The target is a metalloregulator ArsR/SmtB family transcription factor from Actinomycetota.

Target sequence: MMPHNARPVHEAKAVLFRVLGHPARVRILEILADGEQSVGALQAALGLDSSGTSQHLAALRRVGVVESRRAGTSVFYRVDDPRVFDLLSAGRDIIGRRLTTEQSMLVDLRN

Starting minibinder sequence: PPSSLDEETEERVFDAMYRAIKRAQAAGEDLEDAFDATFQSIVASLRAAGIKVTDEVLDQLIDISDAVYRRVYGLN

This is the structural model for those sequences.
């Protein structure tokens, strides 16, 4: 039986955005856009120790944007709902309008 | 030394985290900051108790944090 969310949707959305509003967490999601990654790979890419990396993963897991899988002694993380990447893409597009005025247009020209 | 937390220790960690989050909630504090701070406080406490904080222990803490979150927000 799936649990029911007891709080209003706008409050749940605010929590989601608050969790996503951390550079390390955005970076984790960007890395996971290329597929499942081990915790060790995420640690290396972030330049954080294991407990710091796990703290960010705990936050992302709580809001449902990542899930884990254990394989032997390794733990892997993936994004189960790829709509989170659409959200990040929308954020990039908003930023890109401002960057378009500031000579960051090369990303847009390449597309 | 064990590579993971036993069930009794997991229950104690859950209870400690839950109480910390409920205390923060009652105080009107930002709960996401409270979750982050409590995660690190639990790691520090386990280390002080001589428990090696392995990747498996960290994975258990992530599961516990999620369970506390669900309990606090009534997501059962």
């Amino acid at each position: 039986m799936m649990p029911h969310n007891a709080r209003p949707v706008h409050e749940a959305k605010a929590v989601l955005f608050r969790v996503l509003g951390h550079p390390a967490r955005v970076r984790i999601l960007e890395i996971l856009a290329d597929g499942e990654q081990s915790v060790g790979a995420l640690q290396a890419a972030l330049g954080l120790d294991s407990s710091g990396t796990s703290q960010h993963l705990a936050a992302l897991r709580r809001v449902g944007v990542v899930e884990s899988r254990r394989a032997g002694t390794s733990v892997f993380y993936r994004v189960d709902d790829p709509r989170v990447f659409d959200l990040l893409s929308a954020g990039r597009d908003i930023i890109g309008r401002r960057l378009t005025t500031e000579q960051s247009m090369l990303v847009d020209l390449r597309n | 030394p064990p590579s993971s937390l036993d069930e009794e220790t997991e229950e104690r960690v859950f209870d400690a985290m839950y109480r910390a989050i409920k205390r923060a909630q009652a105080a009107g504090e930002d709960l996401e900051d409270a979750f982050d701070a409590t995660f690190q406080s639990i790691v520090a406490s386990l280390r002080a108790a001589g428990i090696k904080v392995t990747d498996e222990v960290l994975d258990q803490l992530i599961d516990i944090s999620d369970a506390v979150y669900r309990r606090v927000y009534g997501l059962n």

All structures and effects on binding here are a model's predictions, presumably sensible but not measured.

If Asn76→Ile is introduced into the binder, the predicted verdict is essentially no change. This C-terminal asparagine only grazes target His4, and isoleucine finds no lasting partner, so little seems to be at stake. The starting design remains the parent sequence.

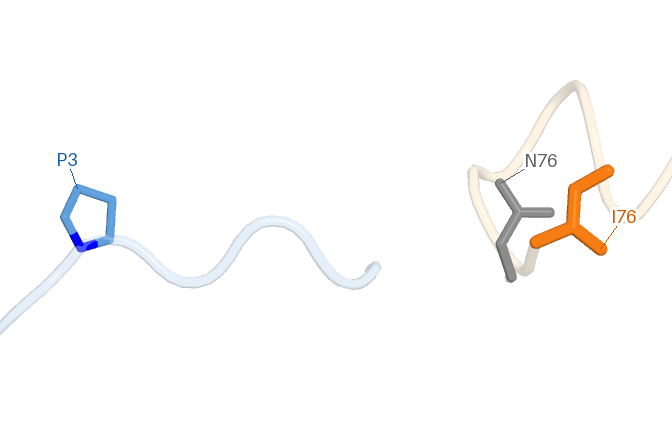
Asn76→Ile, with the old side chain in gray, the new one in orange and target Pro3 in blue. The close-ups each come from a single predicted structure, whose polar contacts are dashed; a bond that most other predictions lack is treated as absent in the text.

Predicted affinity for the Val43→Leu mutant drops sharply. Val43, in the binder's second helix, rests against target Ser51, and with leucine the model cannot place the binder reliably. There may be no room for a longer side chain, and valine stays.

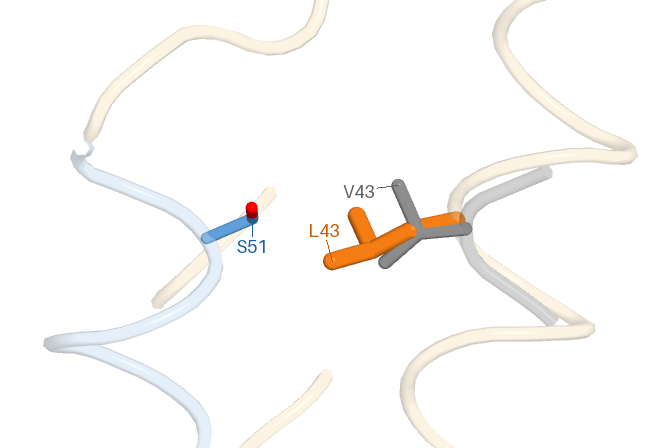
Val43→Leu beside target Ser51.

Gln40→Arg + Ile62→Glu renders the binder stickier toward the target in the model. In helix 2, Arg40 gives up glutamine's hydrogen bonds to target Ser51 and Gln55 but still leans on Gln55. In helix 3, Glu62 keeps isoleucine's packing against target Ser54, Ala58 and Arg61, while adding hydrogen bonds to Ser54 and Tyr77 and a salt bridge to Arg61. Nearby, binder Glu56 and Asp59 gain salt bridges to target Arg70 and Arg61, respectively. The glutamate looks well matched to these polar surroundings, though the two mutations cannot be credited separately. Both enter the parent sequence.

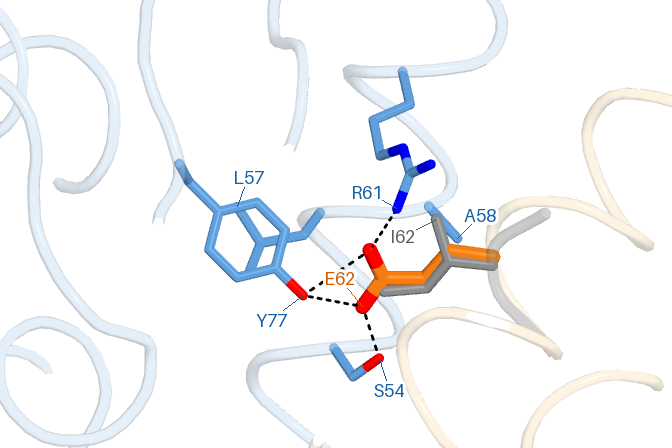
Ile62→Glu among target Ser54, Leu57, Ala58, Arg61 and Tyr77.

Asp30→Lys + Arg40→Ala is predicted to strongly disfavor complex formation. In the parent sequence, loop residue Asp30 pairs with target Arg18 and Arg40 lies against target Gln55; the mutant has no convincing docked arrangement. Lysine could repel Arg18, but the shortened side chain at 40 may also contribute.

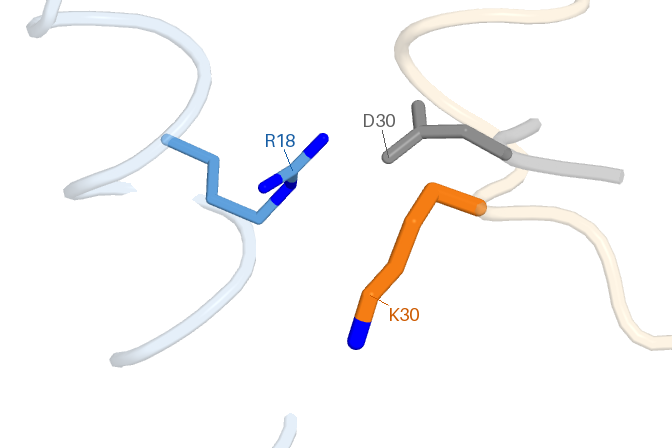
Asp30→Lys next to target Arg18.

With Arg40→Val + Asp63→Glu, the computed verdict is severe impairment. The mutations alter the binder residue touching target Gln55 and lengthen a helix 3 acid that pairs with target Arg61. No trustworthy complex emerges, so the contacts cannot say which is responsible.

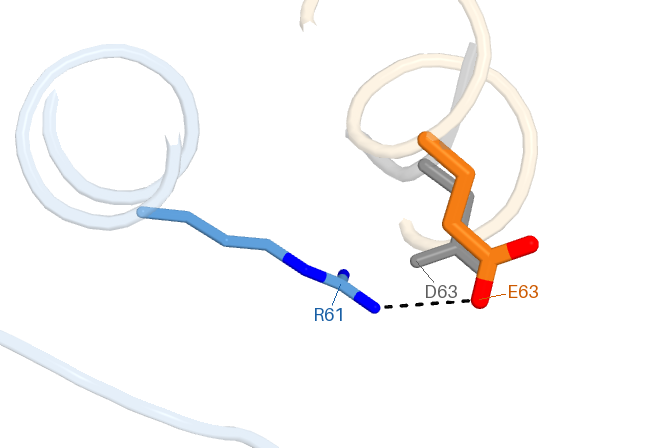
Asp63→Glu next to target Arg61.

Predicted affinity for the Arg40→Ala + Asp59→Glu mutant goes down. Ala40 hardly reaches target Gln55. In helix 3, Glu59 preserves aspartate's contacts with target Ser68, Arg70 and Val75 but loses the salt bridge to Arg61. Either mutation could account for the decline.

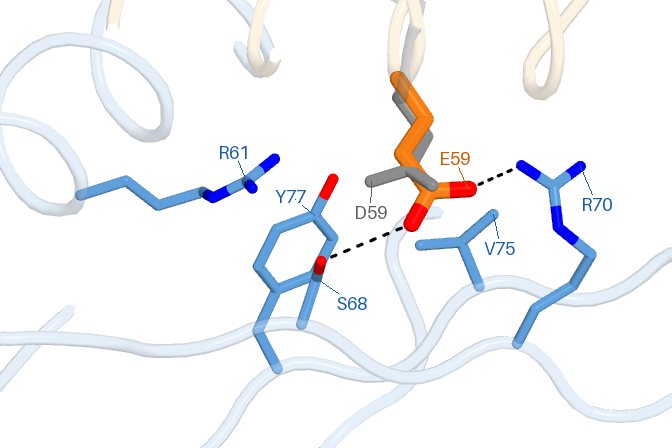
Asp59→Glu with target Arg61, Ser68, Arg70 and Val75.

Arg40→Ala + Asp59→Phe leaves the modelled binder about as sticky as the parent sequence, which is retained. Ala40 again only brushes target Gln55, while Phe59 trades aspartate's salt bridges and hydrogen bond for packing against target Ser68, Arg70 and Val75. Since the previous mutant also carries Ala40, phenylalanine fares better here than glutamate, suggesting that this site welcomes a nonpolar group.

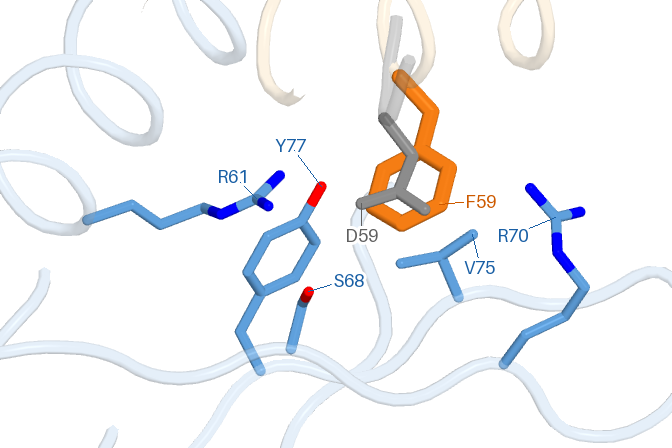
Asp59→Phe with target Arg61, Ser68, Arg70 and Val75.

Glu29→Leu + Glu62→Gln is expected to weigh heavily against complex formation. Binder loop position 29 has no stable target contact with either side chain. Gln62 still hydrogen-bonds to target Ser54 and Tyr77, but a neutral amide cannot form the salt bridge to Arg61. That lost charge is a plausible cause, although an indirect effect of Leu29 cannot be excluded.

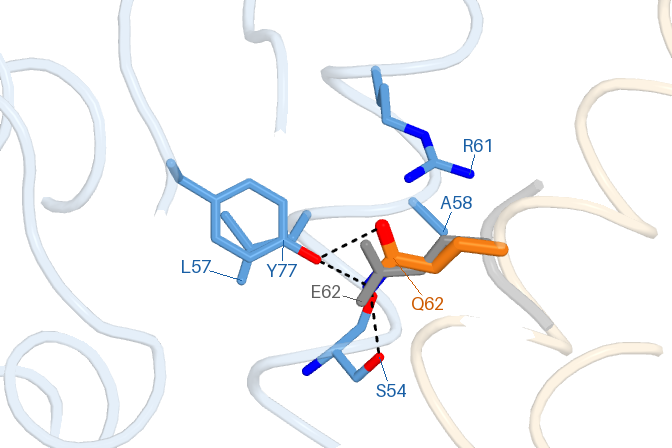
Glu62→Gln among target Ser54, Ala58, Arg61 and Tyr77.

If Thr38→Ala is introduced, predicted binding is about the same. Neither side chain at this helix 2 position engages the target steadily, which fits the indifference. The parent sequence keeps threonine.

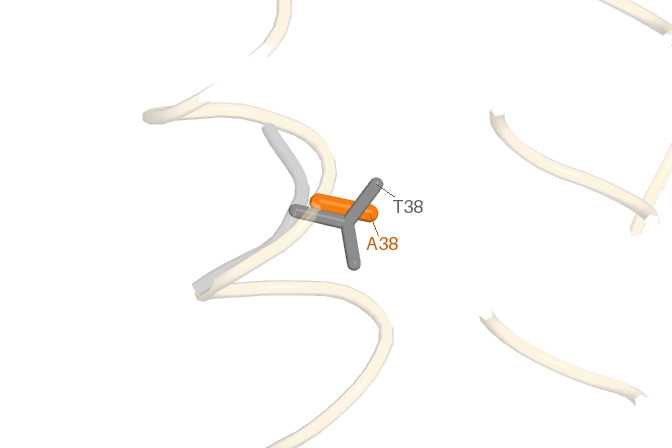
Thr38→Ala, with no target residue near enough to draw.

Computed affinity for the Asp66→Trp + Tyr69→Gln mutant falls steeply. In helix 3 of the parent sequence, Asp66 skims target Arg61 and Arg62, while Tyr69 hydrogen-bonds to target Arg7 and lies against Arg62. The mutant cannot be docked with confidence. Added bulk at 66, the missing ring at 69, or both may be to blame.

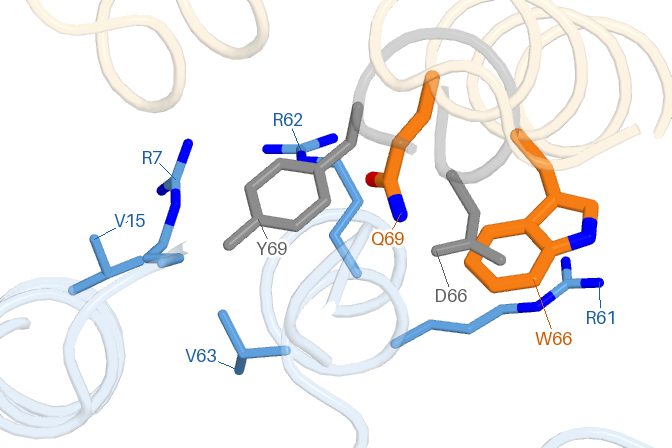
Asp66→Trp + Tyr69→Gln near target Arg7, Val15, Arg61 and Arg62.

Glu62→Trp renders the binder far less sticky in the prediction, with no dependable binding mode. An indole cannot reproduce glutamate's network with target Ser54, Arg61 and Tyr77, and it may also crowd the site.

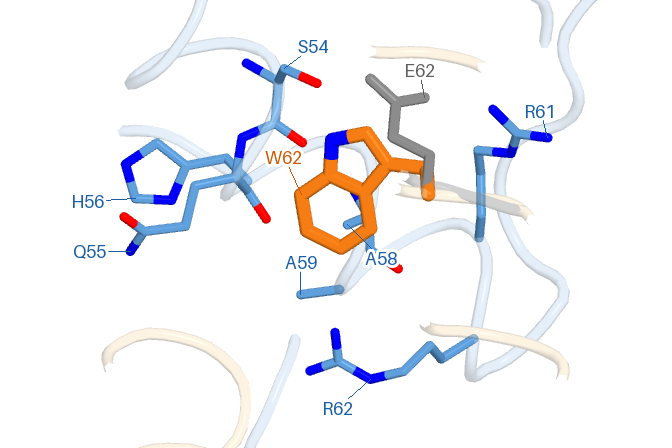
Glu62→Trp laid onto the parent sequence's pose, near target Ser54, Gln55, Ala58 and Arg61.

Arg40→Leu + Glu62→Phe greatly disfavors the modelled complex. Hydrophobic groups replace the arginine against target Gln55 and the acid paired with target Arg61, and the binder's placement becomes uncertain. Losing the carboxylate would fit the tryptophan result, but Leu40 may share the blame.

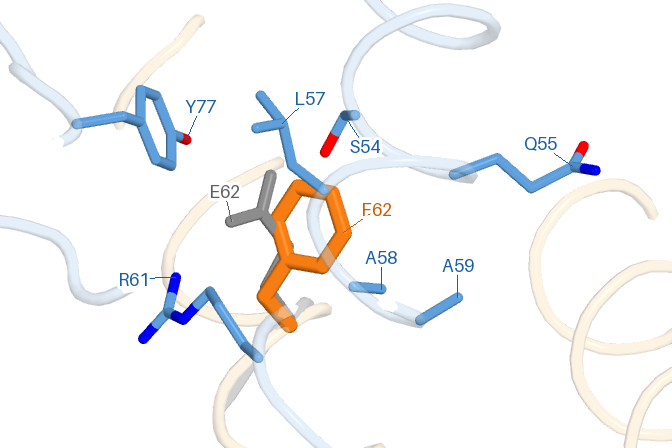
Glu62→Phe superimposed on the parent sequence's pose, near target Ser54, Ala58, Arg61 and Tyr77.

For Glu62→Asn, the predicted verdict is a large impairment, again without a reliable complex. Asparagine is polar, but it is uncharged and shorter than glutamate, so it probably cannot tie together target Ser54, Arg61 and Tyr77.

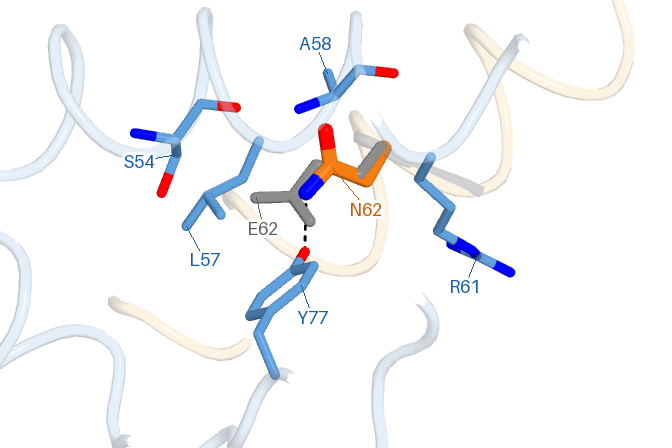
Glu62→Asn among target Ser54, Ala58, Arg61 and Tyr77.

Predicted affinity for the Glu62→Met mutant is much lower. Methionine fits against target Ser54, Leu57, Ala58, Arg61 and Tyr77, yet forfeits glutamate's salt bridge and side-chain hydrogen bonds. Filling the space is apparently not enough, and the common thread at this position seems to be the carboxylate. Glu62 stays.

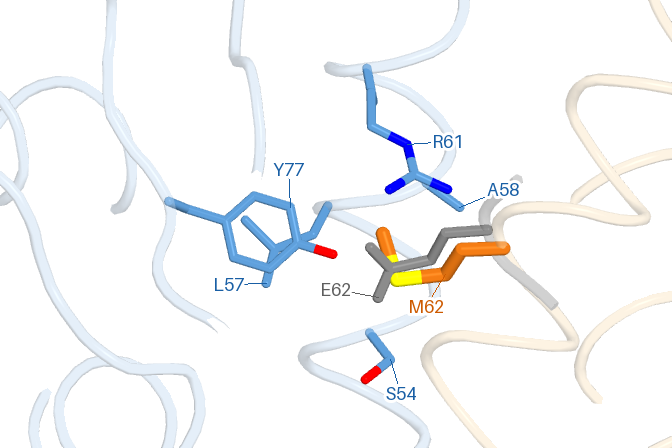
Glu62→Met among target Ser54, Leu57, Ala58, Arg61 and Tyr77.

Arg47→Ser makes the binder neither noticeably more nor less sticky in the model. This helix 2 arginine has only a glancing contact with target Ser51, and serine has no persistent one. The contact appears dispensable, and the parent sequence is unchanged.

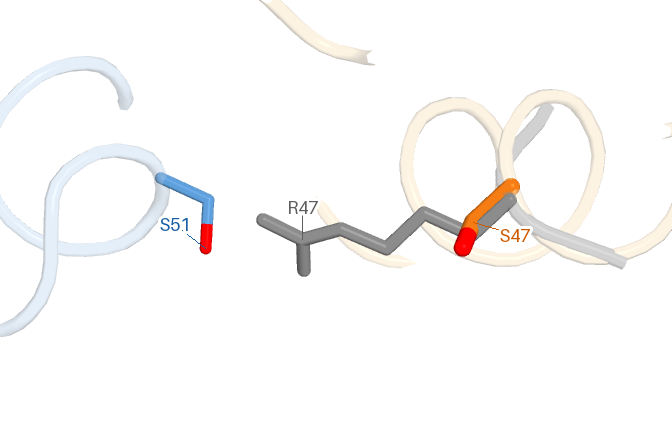
Arg47→Ser near target Ser51.

Asp36→His is expected to strongly disfavor complex formation. From helix 2, Asp36 forms a salt bridge with target Arg25 and sits against Gln55; with histidine, the model settles on no clear complex. A larger, mostly neutral ring is presumably a poor partner for that arginine.

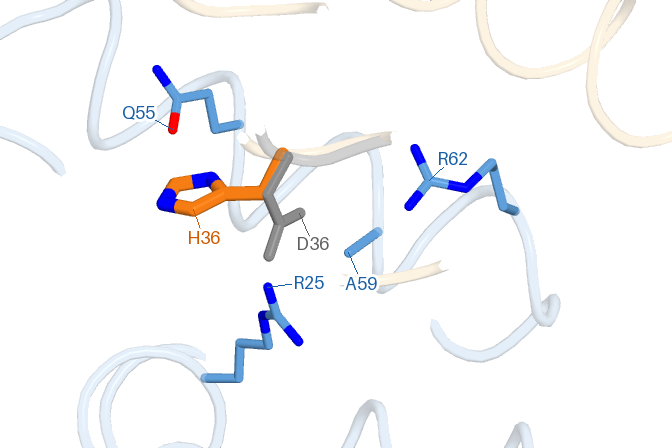
Asp36→His with target Arg25, Gln55, Ala59 and Arg62.

If Asp59→Leu is introduced, the predicted verdict is improvement. Leucine abandons the salt bridges to target Arg61 and Arg70 and the hydrogen bond to Ser68, keeping only the packing against Val75. The contacts alone do not explain the gain. Perhaps a nonpolar group beside Val75 avoids the cost of stripping water from a charge, consistent with phenylalanine outdoing glutamate here. Leu59 joins the parent sequence.

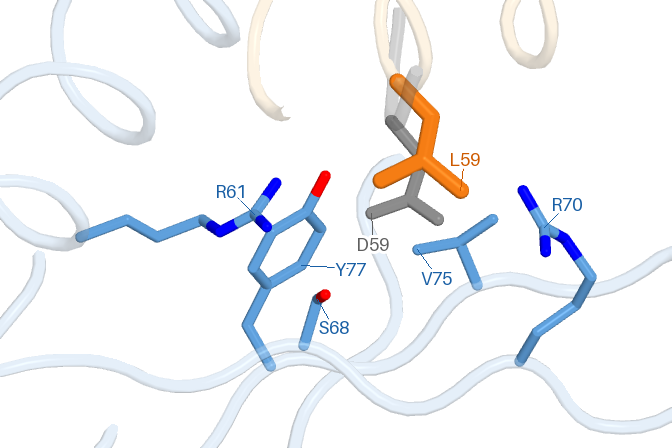
Asp59→Leu with target Arg61, Ser68, Arg70 and Val75.

Predicted affinity for the Asp66→Glu mutant goes up. Where aspartate scarcely reaches target Arg61 and Arg62, glutamate makes a salt bridge with Arg61. The extra methylene probably brings the same charge within better range, and the mutation is kept.

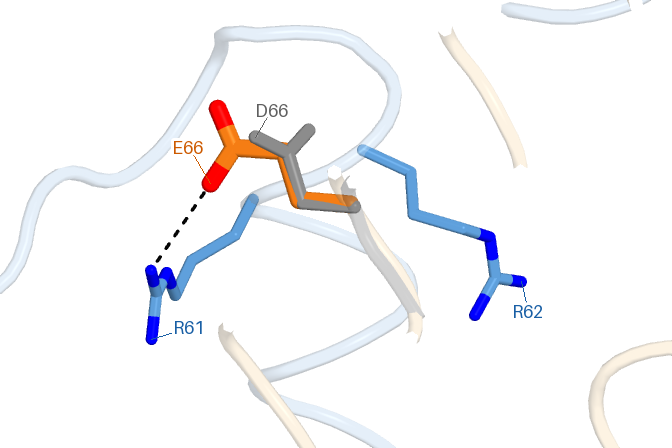
Asp66→Glu beside target Arg61 and Arg62.

The best design overall carries Gln40→Arg + Asp59→Leu + Ile62→Glu + Asp66→Glu. It is predicted to bind far better than the starting design, with a confidently modelled interface.

Final sequence: PPSSLDEETEERVFDAMYRAIKRAQAAGEDLEDAFDATFRSIVASLRAAGIKVTDEVLLQLEDISEAVYRRVYGLN

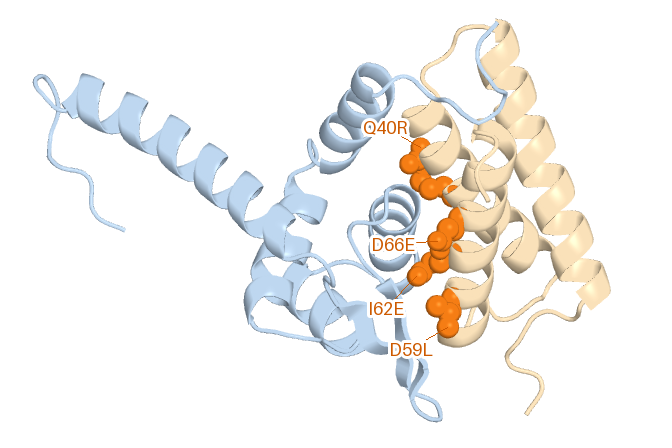
The whole final complex, with the target in pale blue, the binder in pale orange and the side chains that differ from the start as orange spheres.

The predictions favor a binder that meets this target's arginines with well-placed acids. The clearest case is binder Glu62, whose charge and length suit target Arg61, Ser54 and Tyr77. Glutamate is also preferred to aspartate at binder position 66, where it reaches the same arginine. Binder Asp36 pairs with target Arg25 and Arg62 in the final complex and is worth preserving. So, probably, are binder Asp30, Asp63 and Tyr69, facing target Arg18, Arg61 and Arg7, though the evidence for these comes only from double mutants.

Not every salt bridge is worth keeping, however: at binder position 59, the model prefers leucine against target Val75. It also favors a compact valine at 43, against the same target helix that binder Phe39 and Leu58 cover. Binder positions 38, 47 and 76 tolerate the substitutions tried, and Arg40's own contribution remains unresolved. The changes to avoid, on these predictions, are a neutral residue at binder position 62, histidine at 36 and extra bulk at 43.